# Minibinder design against a DUF2147 domain-containing protein

This site on a DUF2147 domain-containing protein from Hyphomicrobiales poses a mixed chemical problem. A greasy run of valine, leucine, isoleucine and phenylalanine spans a short loop between two strands, while the surrounding strands carry several lysines and a glutamate. A binder has to shield the hydrophobic side chains from water without stranding the charges beside them.

Target sequence: MKAPFLKTSLAALLSLGLTTSALAADATGTWMRANGTAKIKISKCGGNLCGNIVWLKKPRKDTENPDPKLRDRSLIGTKTILGMKPNGKNSWKGKVYNAEDGKTYSGKMELVSDNKLKLEGCVLIFCKGDTWTRTK

Starting 72-residue minibinder: QNEEIIKLFRKAFEAFEKEYPKLLEGVTFEDLGNNPDNPRVKKVGEALRKFIFKKYGPDSELSKFLRKFESQ

The predicted pose of the binder on its target:
Amino acid sequence: MKAPFLKTSLAALLSLGLTTSALAADATGTWMRANGTAKIKISKCGGNLCGNIVWLKKPRKDTENPDPKLRDRSLIGTKTILGMKPNGKNSWKGKVYNAEDGKTYSGKMELVSDNKLKLEGCVLIFCKGDTWTRTK
Amino acid sequence: QNEEIIKLFRKAFEAFEKEYPKLLEGVTFEDLGNNPDNPRVKKVGEALRKFIFKKYGPDSELSKFLRKFESQ
């Protein structure tokens, strides 16, 4: 009848808020590569995740692209995460474009923690990885 | 684009199979792409990497490509 009723109401609201917050963890947002040279913005694209370069420590063009018509484009704005499909609880599979060598790899993403995203590019069993840190 | 490099890997796997069939332990070329987390497949993948460097030398297209995946 007194203050105890208010405690019950607050607990219920906090429980709903906490469950909503726990379900909101996802891979969208802006991420910094481990070596600090690039930021990639991951966003939703047709039920998948896509990513484009939004910042480079050294701005440059897409000179290694296999298509000669694309080599003059700025790397900033270029899509590098190419349609990552959900593949488990905190994991995705798709393709990644590596502008350093102009090649597209099979890609895997895993949200290791709220602020750490593991990216891998693979050919067959041979993979190379990078751990991205969430940033603004 | 990776089709050409995968063809080179397949040829290398066939050569590896001919020279060291017991090291495969039943692992197929398709397993290298389809079952990468299997410990037996990982072991064969590392053996294949070593074979490629030895068989074709450090300057082969395949060896140069593999150096991009240095780990461990």

All structures and binding outcomes described here are computational predictions, not laboratory measurements.

In the starting design, binder F9 and F29 lie against target L124, and binder P36 and K42 against target I125, which also shares a backbone hydrogen bond with binder L32. Binder F9, R49, L66 and F69 gather around target F126, while the binder's N-terminus reaches target K103 and T104. Each mutant is made from the best design so far and compared with it.

## Around target I125 and F126

The first mutant is P36E, which replaces a loop proline resting on target I125. The modelled interface improves, and the substitution is carried forward. E36 still touches I125, and it adds a salt bridge to target K93 and a contact with target K108. The likely advantage is that glutamate suits a boundary position, offering methylene groups to the isoleucine and a negative charge to the lysines.

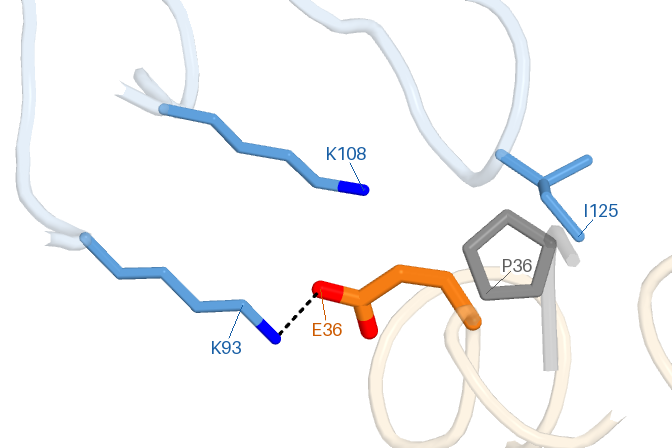
P36E, with the old side chain in gray, the new one in orange, and target K93, K108 and I125 in blue. Dashes in these pictures mark polar contacts in a single prediction; only those that persist from model to model count as bonds in the text.

L32Y changes the helix 2 residue whose backbone hydrogen-bonds to that of target I125. Predicted affinity is far lower, so leucine stays. No reliable bound arrangement emerges, leaving no new contacts to inspect. One possibility is that the larger, rigid ring keeps the two backbones from approaching closely.

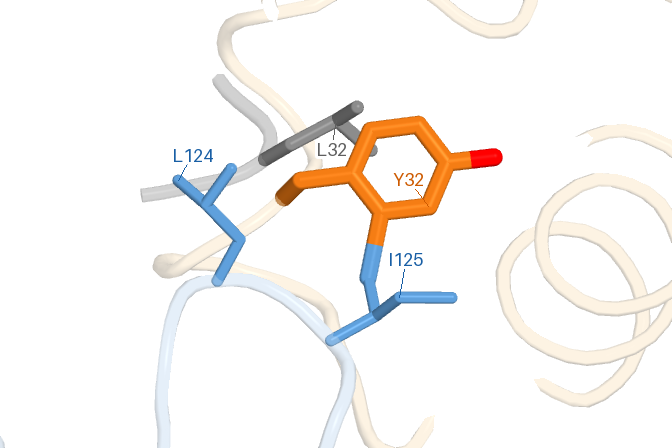
L32Y beside target L124 and I125.

G33M + G45M + F69L alters two helical glycines and a loop phenylalanine. Binder G33 grazes target L124, G45 grazes target I125 and F126, and F69 lies against target F126, C127 and K128. This mutant is a much poorer predicted binder and is set aside. Its placement on the target is uncertain. The methionines may crowd the target's loop and the leucine may cover less surface than the ring, but these effects cannot be separated here.

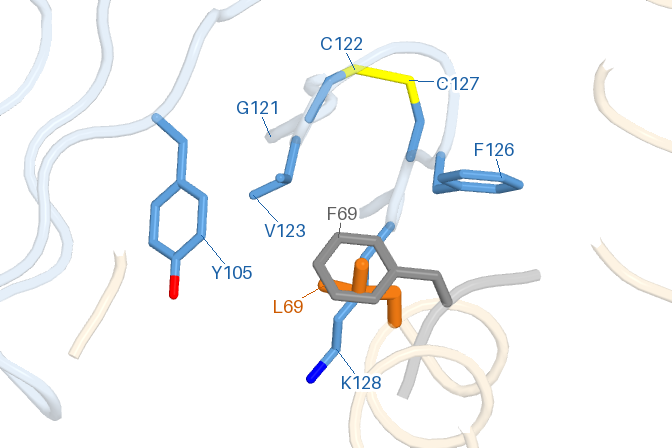
F69L, laid onto the earlier design's pose, with target residues including Y105, F126, C127 and K128.

## The lysine-rich rim and target L124

In Q1L + F9M + K68E, the main contact at stake is that of F9, in helix 1, with target L124 and F126. Binder Q1 at the N-terminus and K68 in helix 4 only brush target K103 and K128, respectively. The modelled interaction gets weaker, and none of the substitutions is kept. L1 still brushes K103, M9 retains both partners, and E68 forms a salt bridge with K128. Elsewhere, binder S71 meets target F126, and binder Q72 gains a backbone hydrogen bond with target I125. These apparently favorable contacts do not explain the decline.

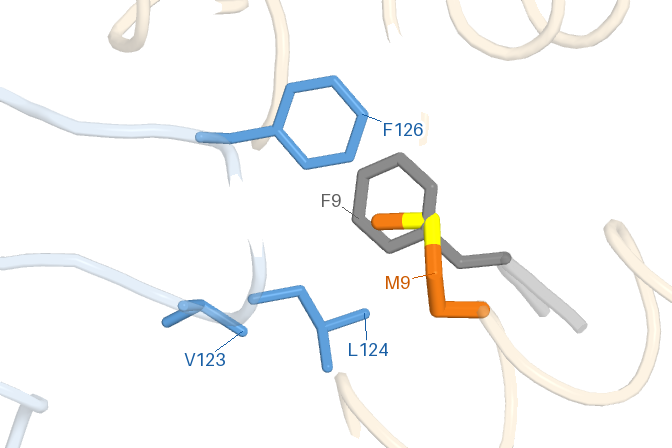
F9M next to target V123, L124 and F126.

N2D + E36L + D37M changes three loop residues. Binder N2 lightly touches target K103, T104, Y105 and V123. Binder E36 pairs with target K93 and contacts K108 and I125, while binder D37 forms salt bridges with both of those lysines. The combination is predicted to weaken binding greatly and is dropped. It yields no dependable model of the complex. Removing both carboxylates that face the lysines is a plausible cause, although N2D may also contribute.

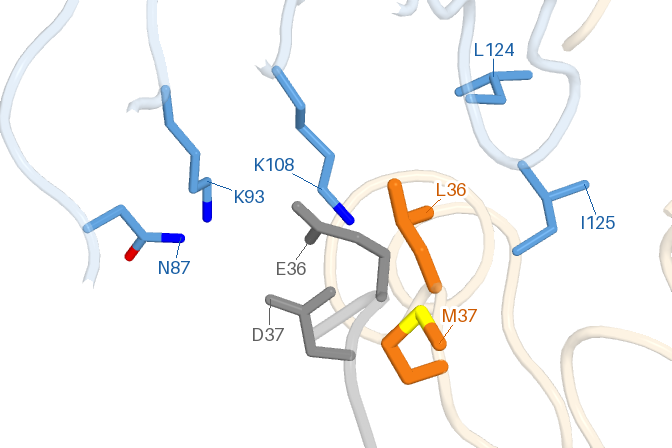
E36L + D37M with target N87, K93, K108, L124 and I125.

F29R puts arginine in place of a helix 2 phenylalanine that leans on target L124. The modelled interface deteriorates sharply, and F29 is retained. The mutant cannot be placed with confidence. A charged guanidinium group is probably a poor cover for a leucine, particularly on a target already rich in positive charge.

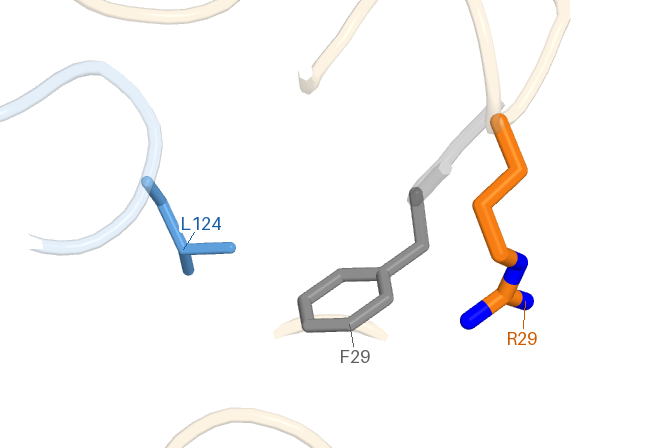
F29R, superimposed on the earlier design's pose, beside target L124.

## The hydrophobic loop and its adjoining strand

F69I changes only the binder ring that spans target F126, C127 and K128. Predicted affinity is lower, so the phenylalanine remains. I69 reaches just F126, although binder N2 settles more closely against target K103. A shorter, branched side chain seems unable to cover the stretch of strand that a flat ring does.

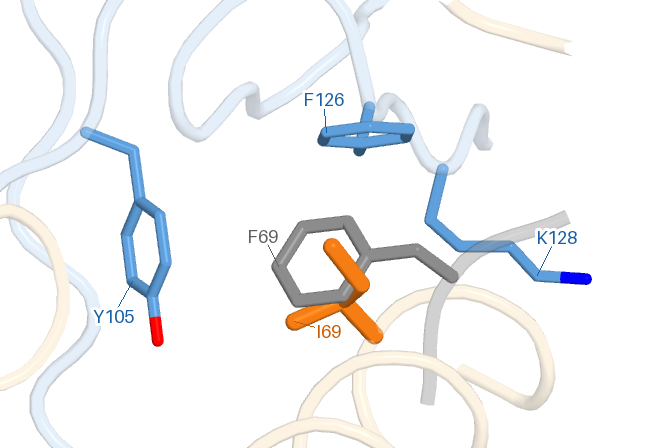
F69I near target Y105, F126 and K128, with the old binder laid onto the new pose.

G33W + E36W + L66W introduces three tryptophans. Binder G33 skims target L124, E36 pairs with target K93 and touches K108 and I125, and L66 in helix 4 sits against target F126. The result is a far poorer predicted binder, which is not pursued. No trustworthy pose is available. Excess bulk and the loss of the E36 charge are both reasonable explanations, and no single substitution can be blamed.

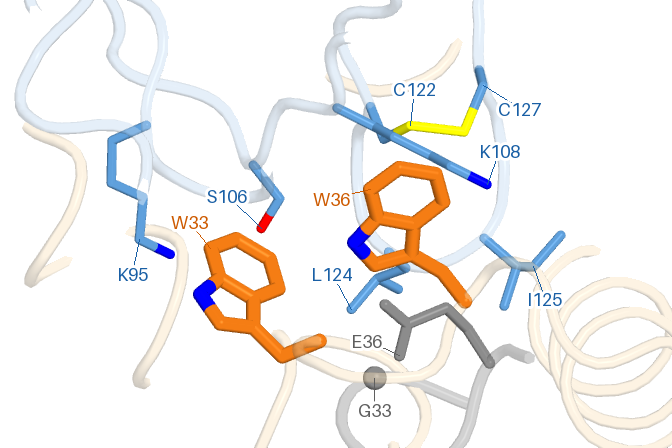
G33W + E36W among target residues including K108, L124, I125 and C127.

L32I swaps leucine for its isomer at the backbone hydrogen bond to target I125. The modelled interaction weakens, and the best design so far is unchanged. I32 preserves the hydrogen bond and adds packing against target L124 and I125, so the contacts alone do not account for the result. Branching next to the backbone may suit helix 2 less well.

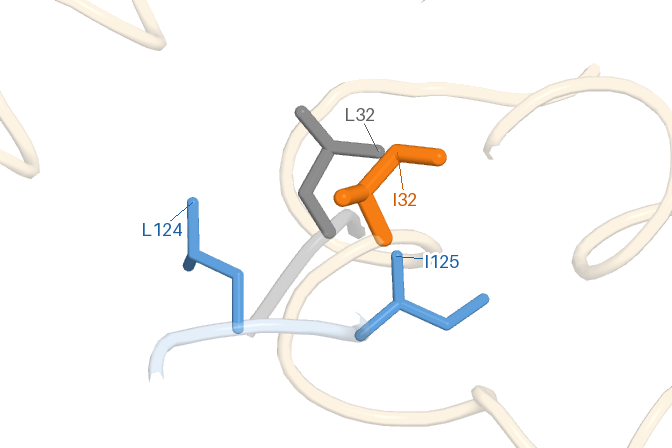
L32I alongside target L124 and I125.

L32A trims the same leucine, still the backbone partner of target I125, to a methyl side chain. Predicted affinity falls steeply, and the mutant is discarded. A32 touches target L124 and I125, but the hydrogen bond is gone and the binder shifts. Binder E36 trades target I125 for C127, binder L48 meets target F126, and binder D37 comes close to the like-charged target E120. Leucine's side chain may therefore hold the backbone in position for its hydrogen bond.

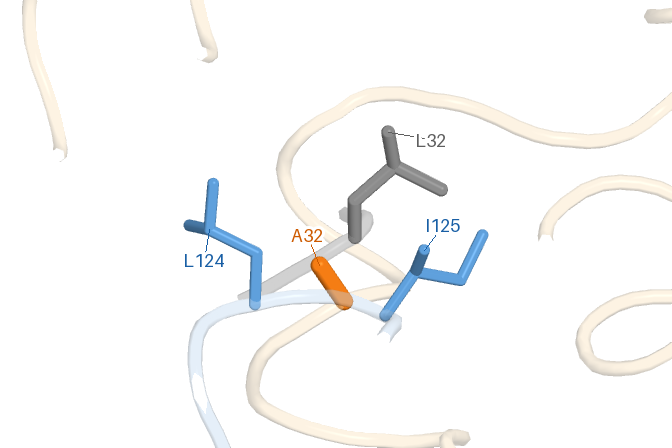
L32A with target L124 and I125.

G45F adds a ring in helix 3, where glycine makes only glancing contact with target I125 and F126. This is predicted to weaken binding severely, so glycine is kept. The bound geometry is unresolved. The absence of a side chain probably leaves room for the target's loop, which would also fit the earlier mutant containing G45M.

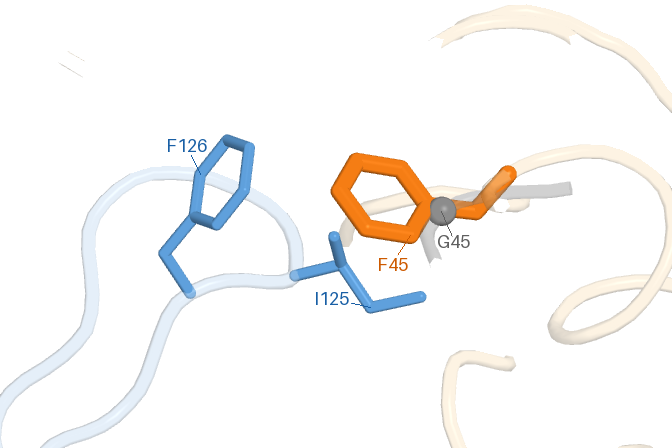
G45F next to target I125 and F126.

F69Q replaces the ring lying across target F126, C127 and K128 with a polar amide. The modelled interface deteriorates markedly, and F69 again stays. Q69 hydrogen-bonds to the backbone of F126 and touches K128, while binder E36 loses contact with target K108. The hydrogen bond apparently cannot repay the lost nonpolar packing, consistent with the smaller penalty for hydrophobic isoleucine.

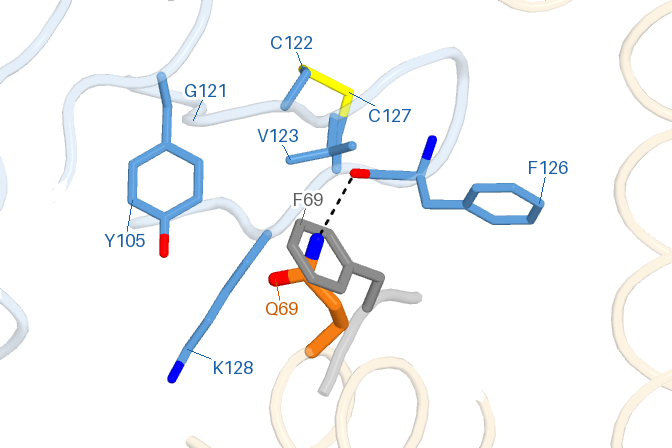
F69Q with nearby target residues including Y105, F126, C127 and K128.

F9T places a small polar residue in helix 1, where phenylalanine contacts target L124 and F126. Predicted affinity is essentially unchanged, and the best design so far keeps F9. T9 touches L124 but not F126, and binder E36 loses its contact with target K108. The ring at position 9 appears dispensable, perhaps because other binder residues already surround F126.

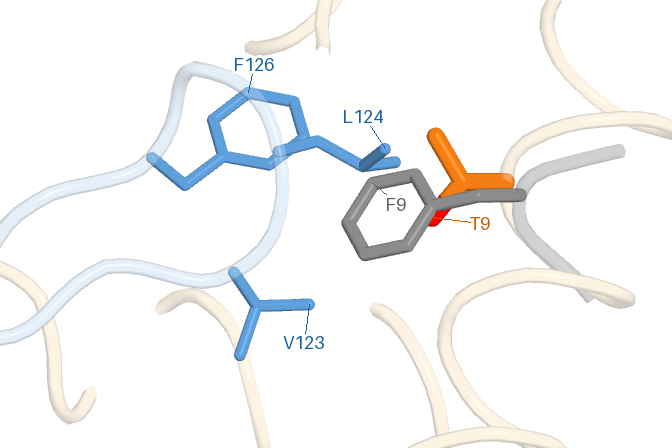
F9T beside target V123, L124 and F126.

L32W brings an indole ring to the helix 2 position that shares a backbone hydrogen bond with target I125. The modelled interaction gets much weaker, and leucine is retained. How this mutant would sit on the target is unclear. Taken with tyrosine, isoleucine and alanine, the result suggests that position 32 needs both the size and the shape of leucine.

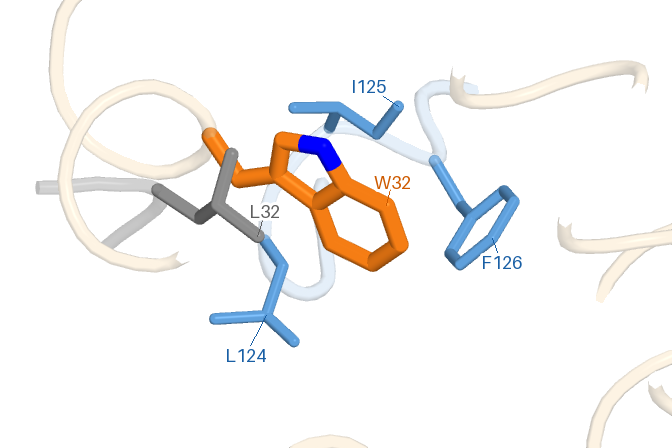
L32W near target L124, I125 and F126.

## The binder's termini and the target's strands

Q1D changes the N-terminal glutamine, which only just reaches target K103. This mutant is a better predicted binder and becomes the best design so far. D1 hydrogen-bonds to the backbone of target T104, and at the other end of the binder Q72 gains contact with target I125. The new bond may steady the terminus, and a negative charge plausibly suits the neighborhood of K103, although no salt bridge is seen.

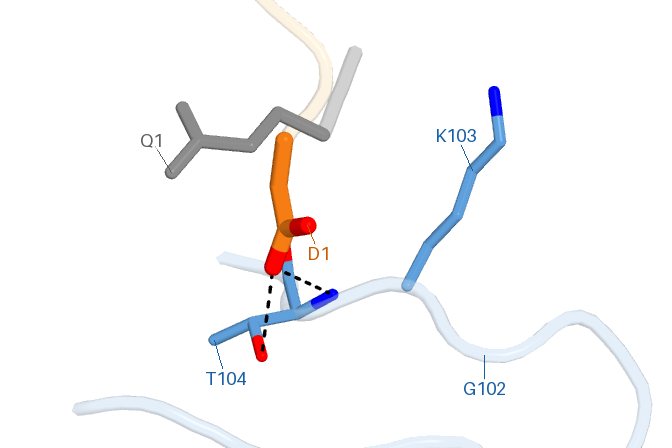
Q1D beside target G102, K103 and T104.

F9V + S71V + Q72R alters helix 1 and the C-terminal loop. Binder F9 now lies against target V123, L124 and F126, binder S71 has no consistent partner, and binder Q72 hydrogen-bonds to target E120 while touching I125 and C127. Predicted affinity is higher, and all three substitutions are carried forward. V9 keeps only L124, V71 covers I125 and F126, and R72 rests against E120 and forms a salt bridge with it. Binder F65 also gains contact with target Y105. The added nonpolar cover and the charge pair are plausible sources of the gain, but no mutant isolates either.

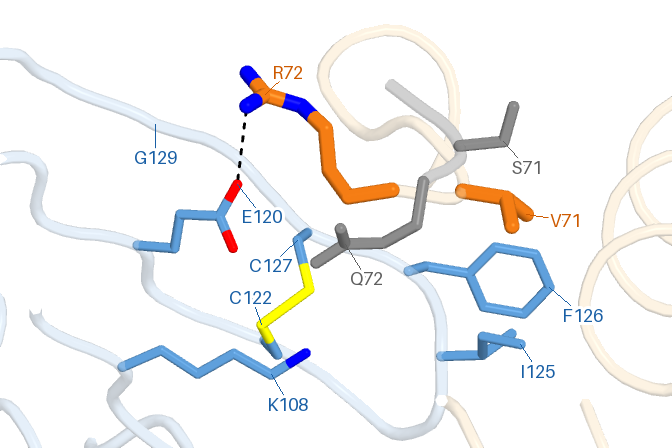
S71V + Q72R with target residues including E120, I125, F126 and C127.

## The interface as a whole

The best design overall carries Q1D + F9V + P36E + S71V + Q72R. It is a far better predicted binder than the starting design, and its interface is modelled with confidence.

Final sequence: DNEEIIKLVRKAFEAFEKEYPKLLEGVTFEDLGNNEDNPRVKKVGEALRKFIFKKYGPDSELSKFLRKFEVR

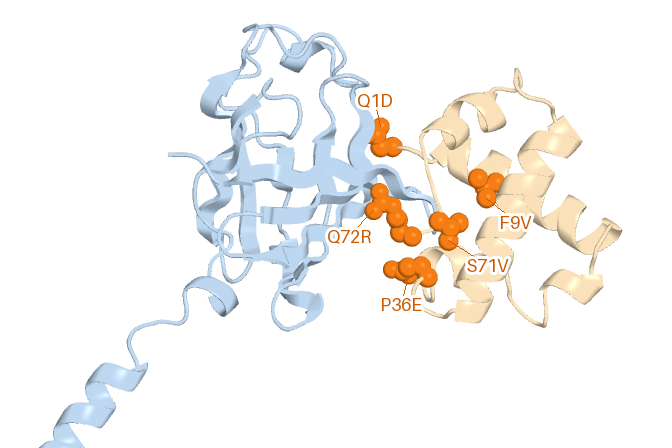
The whole final complex, with the target in pale blue, the binder in pale orange, and the side chains that differ from the start as orange spheres.

The predictions favor a close-fitting, largely nonpolar cradle for target V123 to F126. On the binder, this means leucine at 32 with its backbone hydrogen bond to target I125, phenylalanine at 29 against target L124, and phenylalanine at 69 across target F126 to K128. Binder F65, L66 and V71 add further cover, while position 9 tolerates a smaller side chain.

Around the rim, the predictions favor complementary polar groups: acids at binder 36 and 37 facing target K93, aspartate at 1 beside target T104, and possibly arginine at 72 opposite target E120. They argue against enlarging or shrinking binder L32, putting arginine at 29, or giving up the ring at 69. Bulk at binder G45 is also disfavored. Filling the space at binder G33 and replacing the acids at 36 and 37 with hydrophobic residues look risky too, although that evidence comes only from combined substitutions.